# Mutating a minibinder against a Leptospira TPM domain-containing protein

The target was a TPM domain-containing protein from Leptospira.

Target sequence: MSESTSRFSRFLTHLSASVTEFLVTPLGHAFEFNLLGKYFKKEDLKRIGEIVSESENLHRGEIRVAIETKLPLSQIWSGKSARDRALEMFSFLKIWDTEENTGILVYLLLAERKIVILADRGIYGKIGQRQLDEIAREIGEGFKTSEHRKSLAEGIRKLTEELRKHFPAGEKNPNELPDDPYLA

Starting minibinder sequence: DDEDDEELLAFARRHRDDPVYDRVFRQLLKALAAAERGEDYEIGISVGDDSATVTIRPLDGKNEAERRRIRRLYIRFMDRYLGQVVVDWD

The two are predicted to dock like this:
């Protein structure tokens, strides 16, 4: 069940998110309405980065988290889906560049309330679609109950467990990717 | 142009589990990643019965049509090889 949302409805969703970020009363300059802040405090993002960093010592794979609040309106108009954007992020962040095809991207598009997980062939061949679906579904369930950092962290831990099981770390396992979430 | 791209995708699907061909696919991924970074390259594709060749030649100048082609091929190629899931939360 992918993109049944009309392009115009997507456009309005992202426009509304942008207007919310800029609508501030004269006294409200001390109040910022920030879509990222609705979901994550600064401490939450640092904690997610720490969890990813700690996990990288356990396996030969790579996990990246990318969080994007909204897409530029021109990209929505051209028909770019959240999945298409995640694929671009996978390339841009060089997640494909692993010796055993063990890169994983967890991508969040907050304005559309979408989670995309992309798993390279090496790790995907070991865990399969059912487990990938289950992990993504569990993150989404936590987001529905406002447990954003906790459920994202748990999803990362489950992905880490699969990577550790199938691609355990050796003595030489340099982390070539930044561990902190990429914020677009 | 589009026919060569479709032949490569079909070839890749037939040989997705053959480790001998993984090197060819990684070369394509490197070329597509370079194009995504804004580097101007032309990709030549030749597909035989049991082989495929991807060649990369630098362009002397911008070619936005070729960049769009490379990006489309990258997305379609990775769409066929990555495990992926999309979840909406409410």
């Amino acid at each position: 069940m992918s993109e049944s949302t009309s392009r115009f409805s997507r456009f309005l969703t992202h426009l509304s998110a942008s207007v919310t970020e800029f609508l501030v009363t004269p006294l409200g300059h001390a109040f910022e309405f920030n879509l990222l802040g609705k979901y994550f405090k600064k401490e939450d993002l640092k904690r997610i980065g720490e969890i990813v960093s700690e996990s990288e010592n356990l396996h030969r794979g790579e996990i990246r988290v990318a969080i994007e609040t909204k897409l530029p309106l021109s990209q929505i108009w051209s028909g770019k889906s959240a999945r298409d954007r995640a694929l671009e992020m996978f390339s841009f962040l060089k997640i494909w560049d692993t010796e055993e095809n063990t890169g994983i991207l967890v991508y969040l598009l907050l304005a559309e309330r979408k989670i995309v997980i992309l798993a390279d062939r090496g790790i995907y061949g070991k865990i399969g679609q059912r487990q990938l679906d289950e992990i993504a579904r569990e993150i989404g369930e936590g987001f529905k109950t406002s447990e954003h950092r906790k459920s994202l962290a748990e999803g990362i831990r489950k992905l880490t467990e699969e990577l550790r099981k199938h691609f355990p770390a050796g003595e030489k396992n340099p982390n070539e990717l930044p561990d902190d979430p990429y914020l677009a | 142009d589009d026919e060569d791209d479709e032949e490569l995708l079909a070839f890749a699907r037939r040989h997705r589990d053959d480790p001998v061909y993984d090197r060819v696919f990684r070369q394509l991924l490197k070329a597509l990643a370079a194009a995504e970074r804004g580097e101007d390259y032309e990709i030549g594709i030749s597909v035989g019965d049991d082989s495929a060749t991807v060649t990369i030649r630098p362009l002397d100048g911008k070619n936005e049509a070729e960049r769009r082609r490379i990006r489309r091929l990258y997305i379609r190629f990775m769409d066929r090889y990555l495990g992926q899931v999309v979840v909406d939360w409410d």

All structures and changes in binding described here were predicted by a computational model, and none was measured.

## 1. V85Y

Replacing the binder's Val85 with tyrosine lowered computed binding. The valine, in strand 3, had made a backbone hydrogen bond with the target's Ile117 while its side chain nestled among Ile117, Leu132, Asp133 and Ala136. The model could not place the mutant reliably, so its contacts were uncertain, but a large ring with a polar tip probably fitted this pocket poorly. The starting sequence remained the working design.

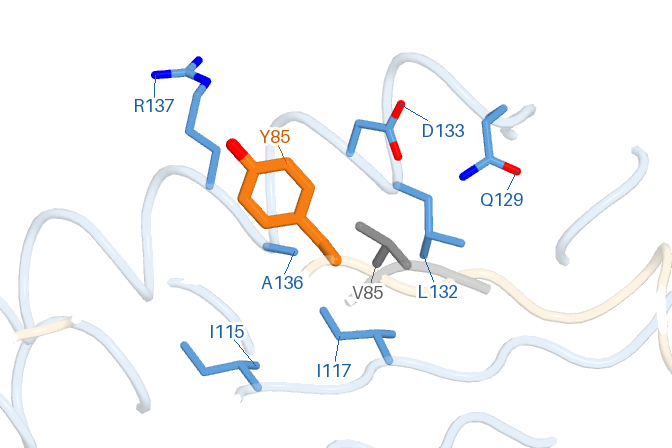
V85Y laid onto the earlier design's pose, with the old side chain in gray, the new one in orange, and target residues including Ile117, Leu132 and Ala136 in blue. Dashes in these pictures mark polar contacts in a single prediction; the text counts only contacts that most of the models share.

## 2. R37Y

The R37Y mutation, in binder helix 2, left predicted affinity about the same. Arg37 had sat near the target's Lys94, bringing positive charges together, whereas tyrosine made no lasting contact. Any repulsion was apparently too weak to matter, and the mutation was not kept.

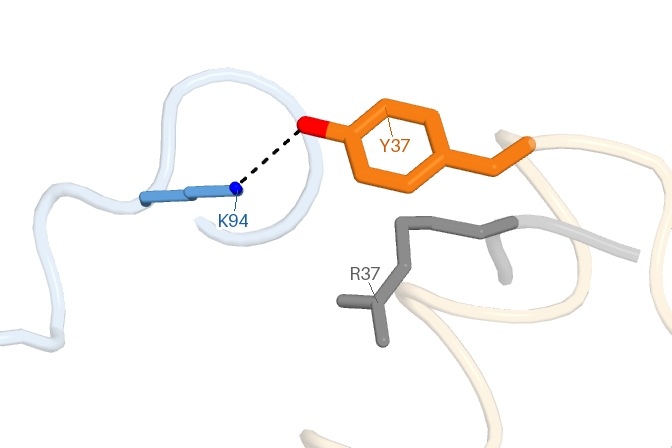
R37Y beside the target's Lys94.

## 3. G83F

With G83F in strand 3, the binder was less likely to bind, by the model. Gly83 had formed a backbone hydrogen bond with the target's Ala119, and the mutant had no dependable docking arrangement. Having no side chain, glycine allows close approaches and unusual backbone angles, either of which phenylalanine may have prevented. Gly83 stayed.

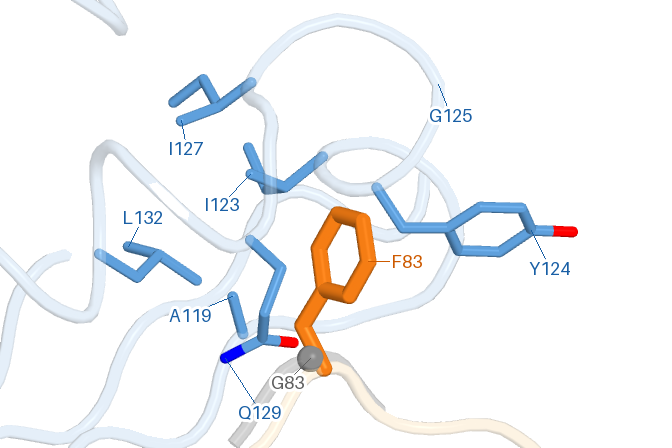
G83F with nearby target residues, including Ala119, Tyr124 and Gln129.

## 4. R26A and Y74L

Combining R26A in helix 2 with Y74L in helix 3 made no appreciable difference to computed binding. The binder's Arg26 had hydrogen-bonded to the backbone of the target's Thr98. Its Tyr74 had bonded to the target backbone at Leu87 and Ser91 and rested against Ser91. Neither replacement held a consistent contact, which suggested that these bonds were worth little, perhaps because water could satisfy the same groups. The working design was unchanged.

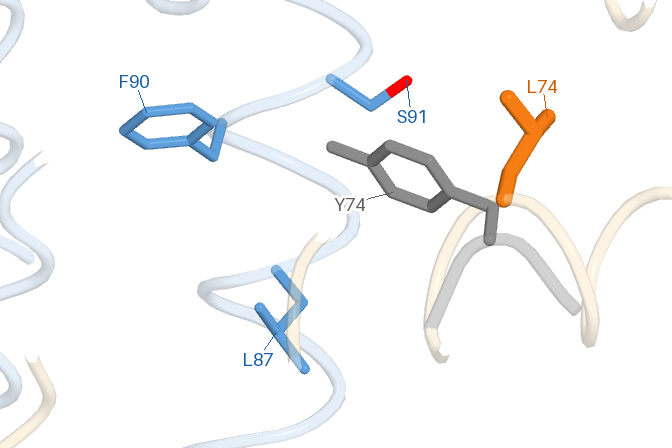
Y74L with the target's Leu87, Phe90 and Ser91.

## 5. Y74F

Predicted affinity was higher with Y74F. Without its hydroxyl, the ring gave up its contacts with the target's Leu87 and Ser91 and lay against Trp96 instead. The binder's Leu32, Glu36 and Ile75 also gained contacts with the target's Trp96, Lys94 and Glu88, respectively, while binder Asp22 lost its salt bridge to target Arg121.

Nonpolar packing around the tryptophan seemed to outweigh the lost polar bonds. Leucine at this position had not engaged Trp96 in the previous mutant, so the ring's reach may have mattered. Y74F entered the working design.

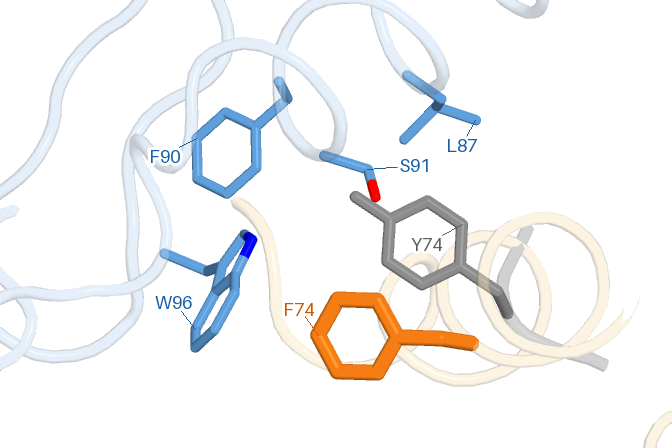
Y74F among the target's Leu87, Phe90, Ser91 and Trp96.

## 6. R80I

R80I, in helix 3, was predicted to stabilize the complex. Neither arginine nor isoleucine made sustained contact with the target, so direct contacts did not explain the gain. Elsewhere, binder Asp22 recovered its salt bridge with target Arg121, and binder Phe74 met target Ser91. The binder's Leu32, Glu36 and Ile75 drew away from the target's Trp96, Lys94 and Ser91, respectively. The helices may have settled differently. R80I was carried forward.

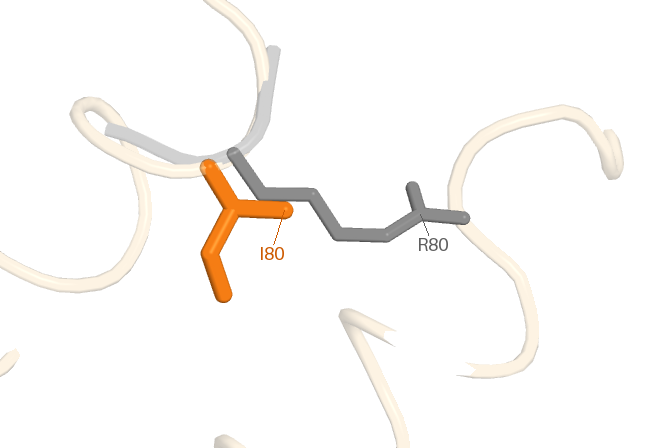
R80I, with no target residue close enough to be drawn.

## 7. L29R and I75P

Computed binding went down when L29R in helix 2 was paired with I75P in helix 3. Arg29 lay against the target's Trp96, as leucine had. Pro75 kept isoleucine's contact with target Leu87 but not with Glu88, and binder Val87 lost touch with target Arg137. Proline cannot donate the backbone hydrogen bond that a helix relies on, making it the likelier cause, although the mutations were not tested separately. Both were dropped.

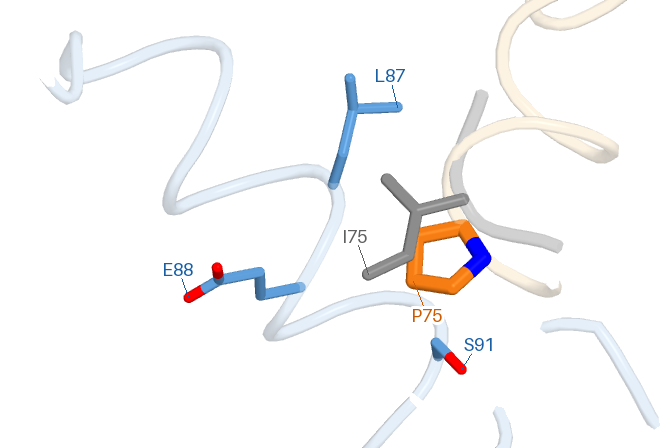
I75P with the target's Leu87, Glu88 and Ser91.

## 8. F25Y and A35V

The mutant carrying F25Y and A35V, both in helix 2, had lower predicted affinity. Phe25 had only grazed the target's Trp96 and Arg121, whereas Tyr25 pressed against Trp96. Position 35 had no stable target contact before or after. Meanwhile, the binder's Phe74, Asp79 and Val87 lost their packing against the target's Trp96, Leu87 and Arg137, respectively.

Tyrosine may have displaced Phe74 from the tryptophan, or the branched valine may have suited the helix less well than alanine. The pair could not distinguish these possibilities and was set aside.

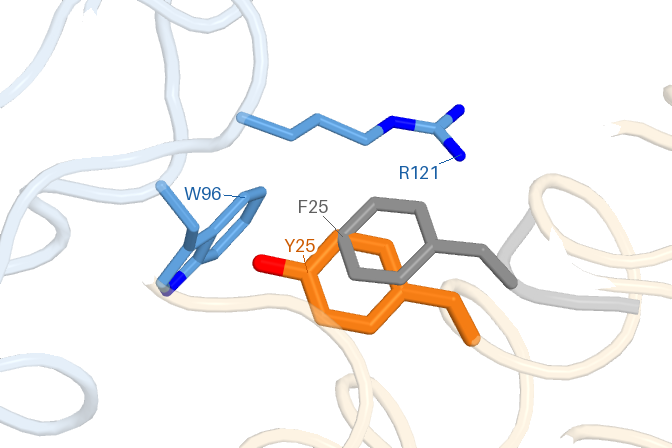
F25Y with the target's Trp96 and Arg121.

## 9. R23P

The model predicted that R23P would destabilize the complex. Neither residue at this helix 2 position engaged the target steadily. The binder even gained hydrogen bonds from its Arg16 to target Arg121 and from its Arg26 to target Thr98, plus packing between its Ala33 and target Trp96. Contacts therefore did not account for the loss, and strain from proline in a helix was a plausible cause. Arg23 was retained.

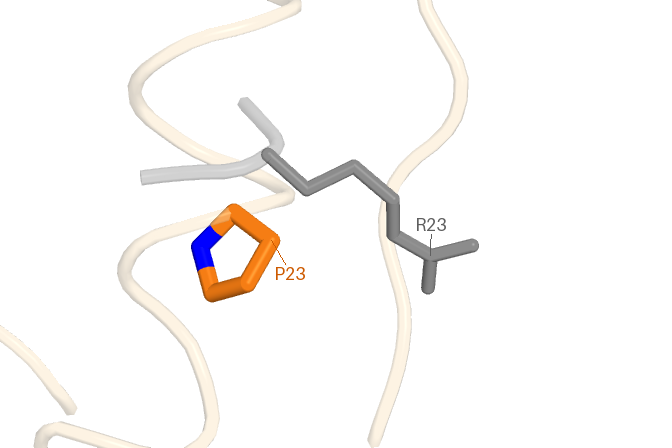
R23P with the old binder laid onto the new pose and no target residue near enough to be drawn.

## 10. V85Y

V85Y, this time in the working design containing Y74F and R80I, sent computed binding sharply down. Val85 had still been bonded to the backbone of the target's Ile117 and enclosed by Ile117, Leu132, Asp133 and Ala136. Again, the model found no trustworthy placement for the tyrosine mutant. The changes in helix 3 apparently could not compensate for a poor fit on the strand, and valine stayed.

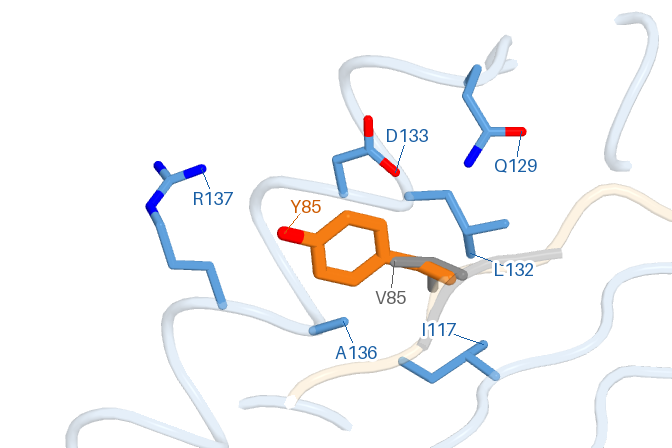
V85Y with target residues including Ile117, Leu132, Asp133 and Ala136.

## 11. V85F

Predicted affinity was far lower with V85F. Phenylalanine preserved the backbone bond to the target's Ile117 and the packing with Ile117, Leu132 and Asp133, but it left Ala136 and reached Tyr124 and Gln129. Beside it, binder Gln84 lost its hydrogen bond to target Gln129, and binder Val86 came off target Arg83. In the helices, the binder's Ile75 left target Glu88, while its Ala33 and Met78 met the target's Trp96 and Leu87.

Since both aromatic replacements fared badly, bulk was a better explanation than tyrosine's hydroxyl. A ring seemed to fit only by disturbing its neighbors on the strand. The mutant was discarded.

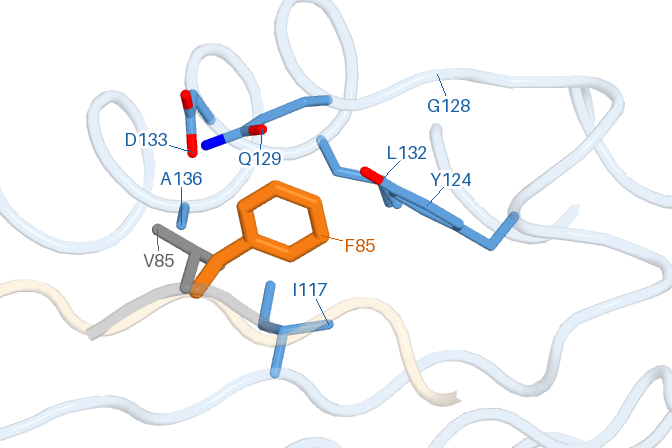
V85F with target residues including Ile117, Tyr124, Gln129 and Leu132.

## 12. D88L and D90S

D88L in strand 3, together with D90S in the terminal loop, left the binder about as likely to bind, by the model. Asp88 had only brushed the target's Glu112, Arg113 and Lys114, and leucine settled against Arg113. Asp90 had packed and formed a salt bridge with that arginine, whereas serine made only glancing contact with it and target Lys144. Binder Val86 also lost contact with target Lys114. The gains and losses may have cancelled, and neither mutation was adopted.

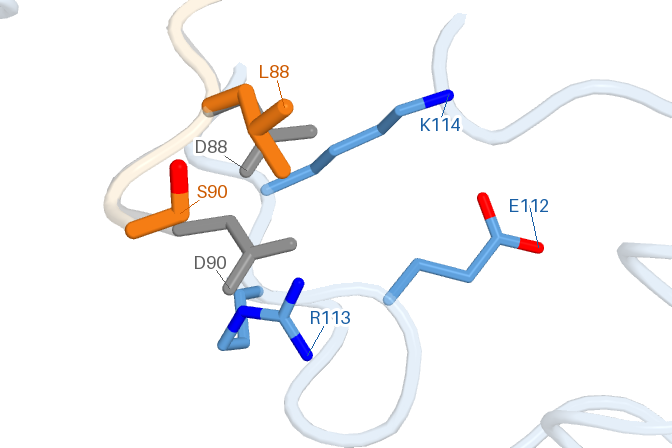
D88L and D90S with the target's Glu112, Arg113 and Lys114.

## 13. L29K and M78L

Computed binding went up with L29K in helix 2 and M78L in helix 3. Lys29 maintained leucine's contact with the target's Trp96, a role that suits lysine because its long chain and positive tip can both interact with an aromatic ring. Met78 had touched the target's Phe90 and Trp96, while Leu78 touched Phe90 and Ser91.

In addition, binder Leu32 returned to target Trp96, and the binder's Arg16 and Tyr81 gained hydrogen bonds to the target's Arg121 and Asn101. The helices may have seated better, though neither mutation could be credited alone. Both joined the working design.

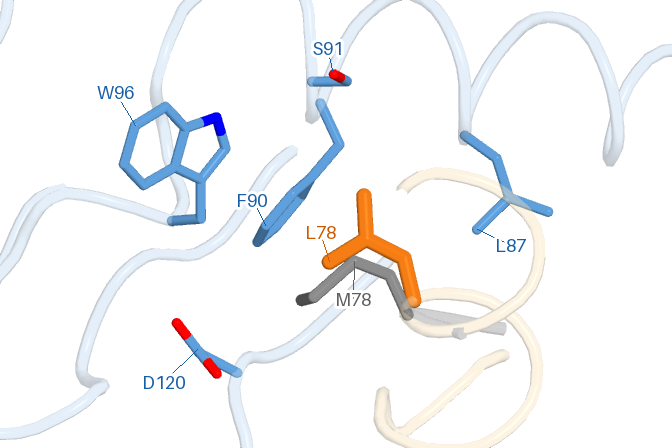
M78L with target residues including Phe90, Ser91 and Trp96.

## 14. F25Y and D88S

Pairing F25Y with D88S raised predicted affinity. In helix 2, Phe25 had lacked a consistent partner, but Tyr25 lay against the target's Trp96, Asn101 and Asp120 and hydrogen-bonded to Asp120. In strand 3, Asp88 had by now formed a salt bridge with target Lys114, which Ser88 exchanged for a hydrogen bond to the backbone of target Arg113. Binder Lys29 also gained a bond to the backbone of target Trp96.

F25Y had been part of an unfavorable pair in mutant 8, where the Asp120 bond was absent. Both its partner mutation and the surrounding sequence differed here, so the reversal could not be traced to one cause. F25Y and D88S were kept.

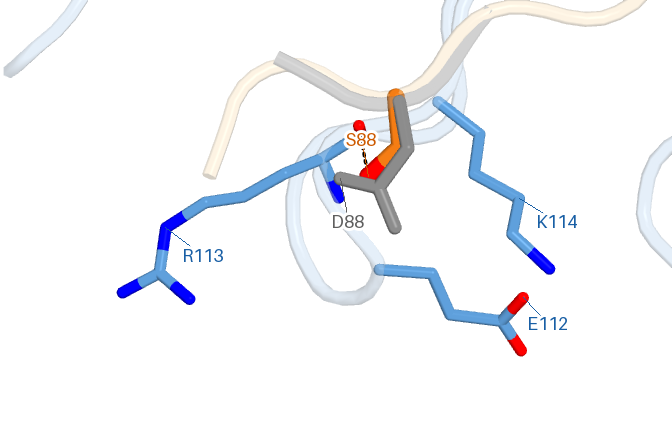
D88S with the target's Glu112, Arg113 and Lys114.

## 15. F74L and D90N

Together, F74L and D90N were predicted to destabilize the complex. In helix 3, Phe74 had spanned the target's Ser91 and Trp96, while leucine reached only Trp96. The binder's last residue skimmed the target's Arg113 and Lys144 as either aspartate or asparagine, and binder Lys29 gained a hydrogen bond to the backbone of target Thr98. Reduced packing at position 74 was a reasonable explanation, but removing a negative charge near basic target residues could also have contributed. Neither mutation was retained.

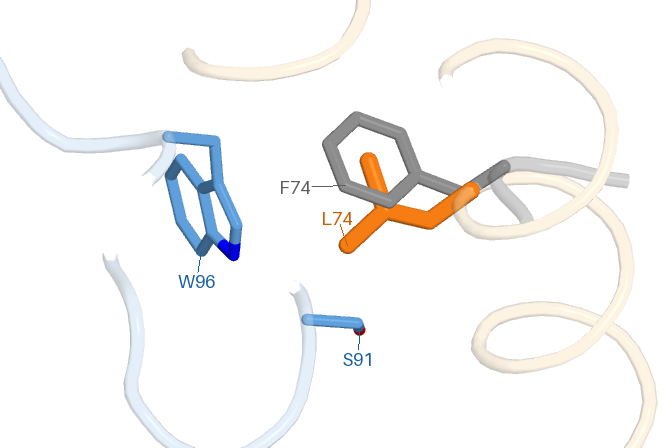
F74L with the target's Ser91 and Trp96.

## 16. Y21L

By the model, Y21L in helix 2 made the binder more likely to bind. Tyr21 had leaned on the target's Arg121, which leucine scarcely reached. Binder Tyr81 gained a backbone hydrogen bond to that arginine, while the binder's Tyr25 and Leu78 lost contact with the target's Trp96 and Ser91, respectively. The smaller side chain may have freed Arg121 to make the new bond. Y21L became part of the working design.

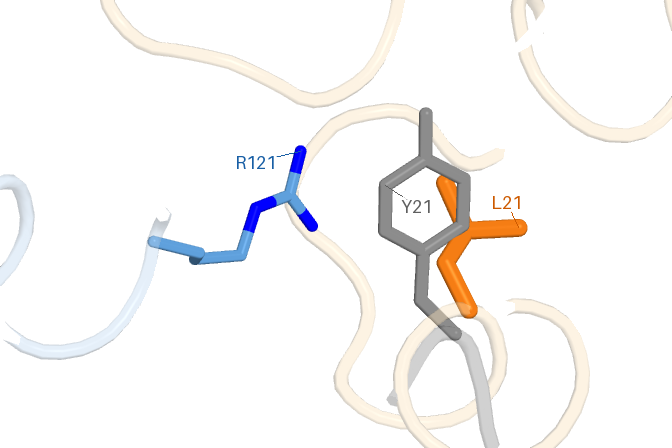
Y21L beside the target's Arg121.

## 17. D79E

Computed binding was essentially unchanged by D79E in helix 3. Like aspartate, glutamate formed a salt bridge with the target's Arg83 and rested against Leu87, but it also approached the negative charge of target Asp84. Binder Gln84 lost its packing with the target's Arg83 and Leu118. The extra length offered no evident advantage, so Asp79 stayed.

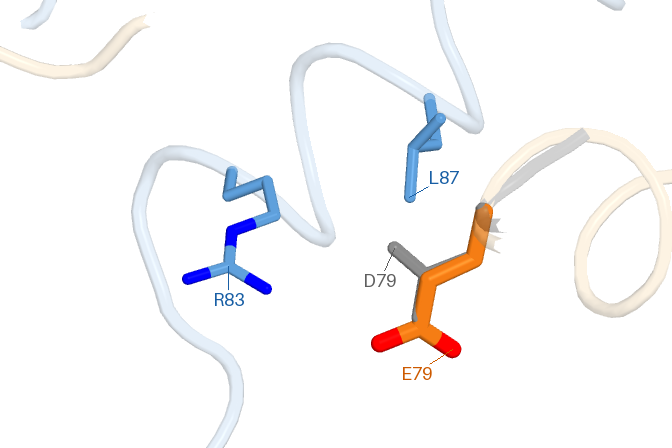
D79E with the target's Arg83 and Leu87.

## The final design

The best design was mutant 16, which carried Y21L, F25Y, L29K, Y74F, M78L, R80I and D88S. Its predicted affinity was far higher than that of the starting design, and its interface was modelled with confidence.

Final sequence: DDEDDEELLAFARRHRDDPVLDRVYRQLKKALAAAERGEDYEIGISVGDDSATVTIRPLDGKNEAERRRIRRLFIRFLDIYLGQVVVSWD

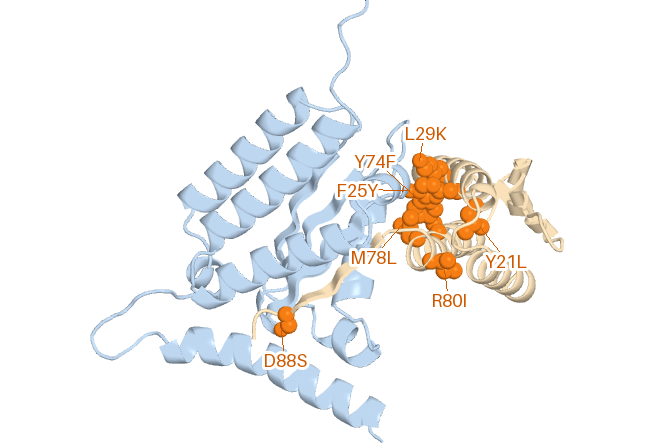
The whole final complex, with the target in pale blue, the binder in pale orange and the side chains that differ from the start as orange spheres.

## What this target wants from a binder

The predictions favored a binder strand paired with a target strand, with backbone hydrogen bonds from the binder's Gly83, Val85, Val87 and Trp89 to the target's Ala119, Ile117, Ile115 and Arg113. Glycine suited position 83, and a compact hydrophobic side chain suited position 85. Binder Trp89 lay among the target's Tyr39, Leu110, Ile115 and Phe143, and binder Leu82 covered target Phe90 and Leu118, although neither binder position was varied.

On the helices, the model favored packing around the target's Trp96 and Phe90. The clearest preference was for phenylalanine at binder position 74, which met Trp96 alongside the binder's Lys29 and Leu32. Binder Leu78 rested on Phe90, and binder Tyr25 bonded to target Asp120. Support for Tyr25, Lys29, Leu78 and Ser88 came only from paired mutations. Either acidic residue at binder position 79 served the target's Arg83. Leucine was preferred to tyrosine at 21 and isoleucine to arginine at 80, probably for indirect reasons.

The predictions argued against aromatic rings at binder position 83 and especially at 85, and against proline within the helices. They also gave little reason to preserve every polar contact, since some hydrogen bonds and salt bridges were lost without any fall in computed binding.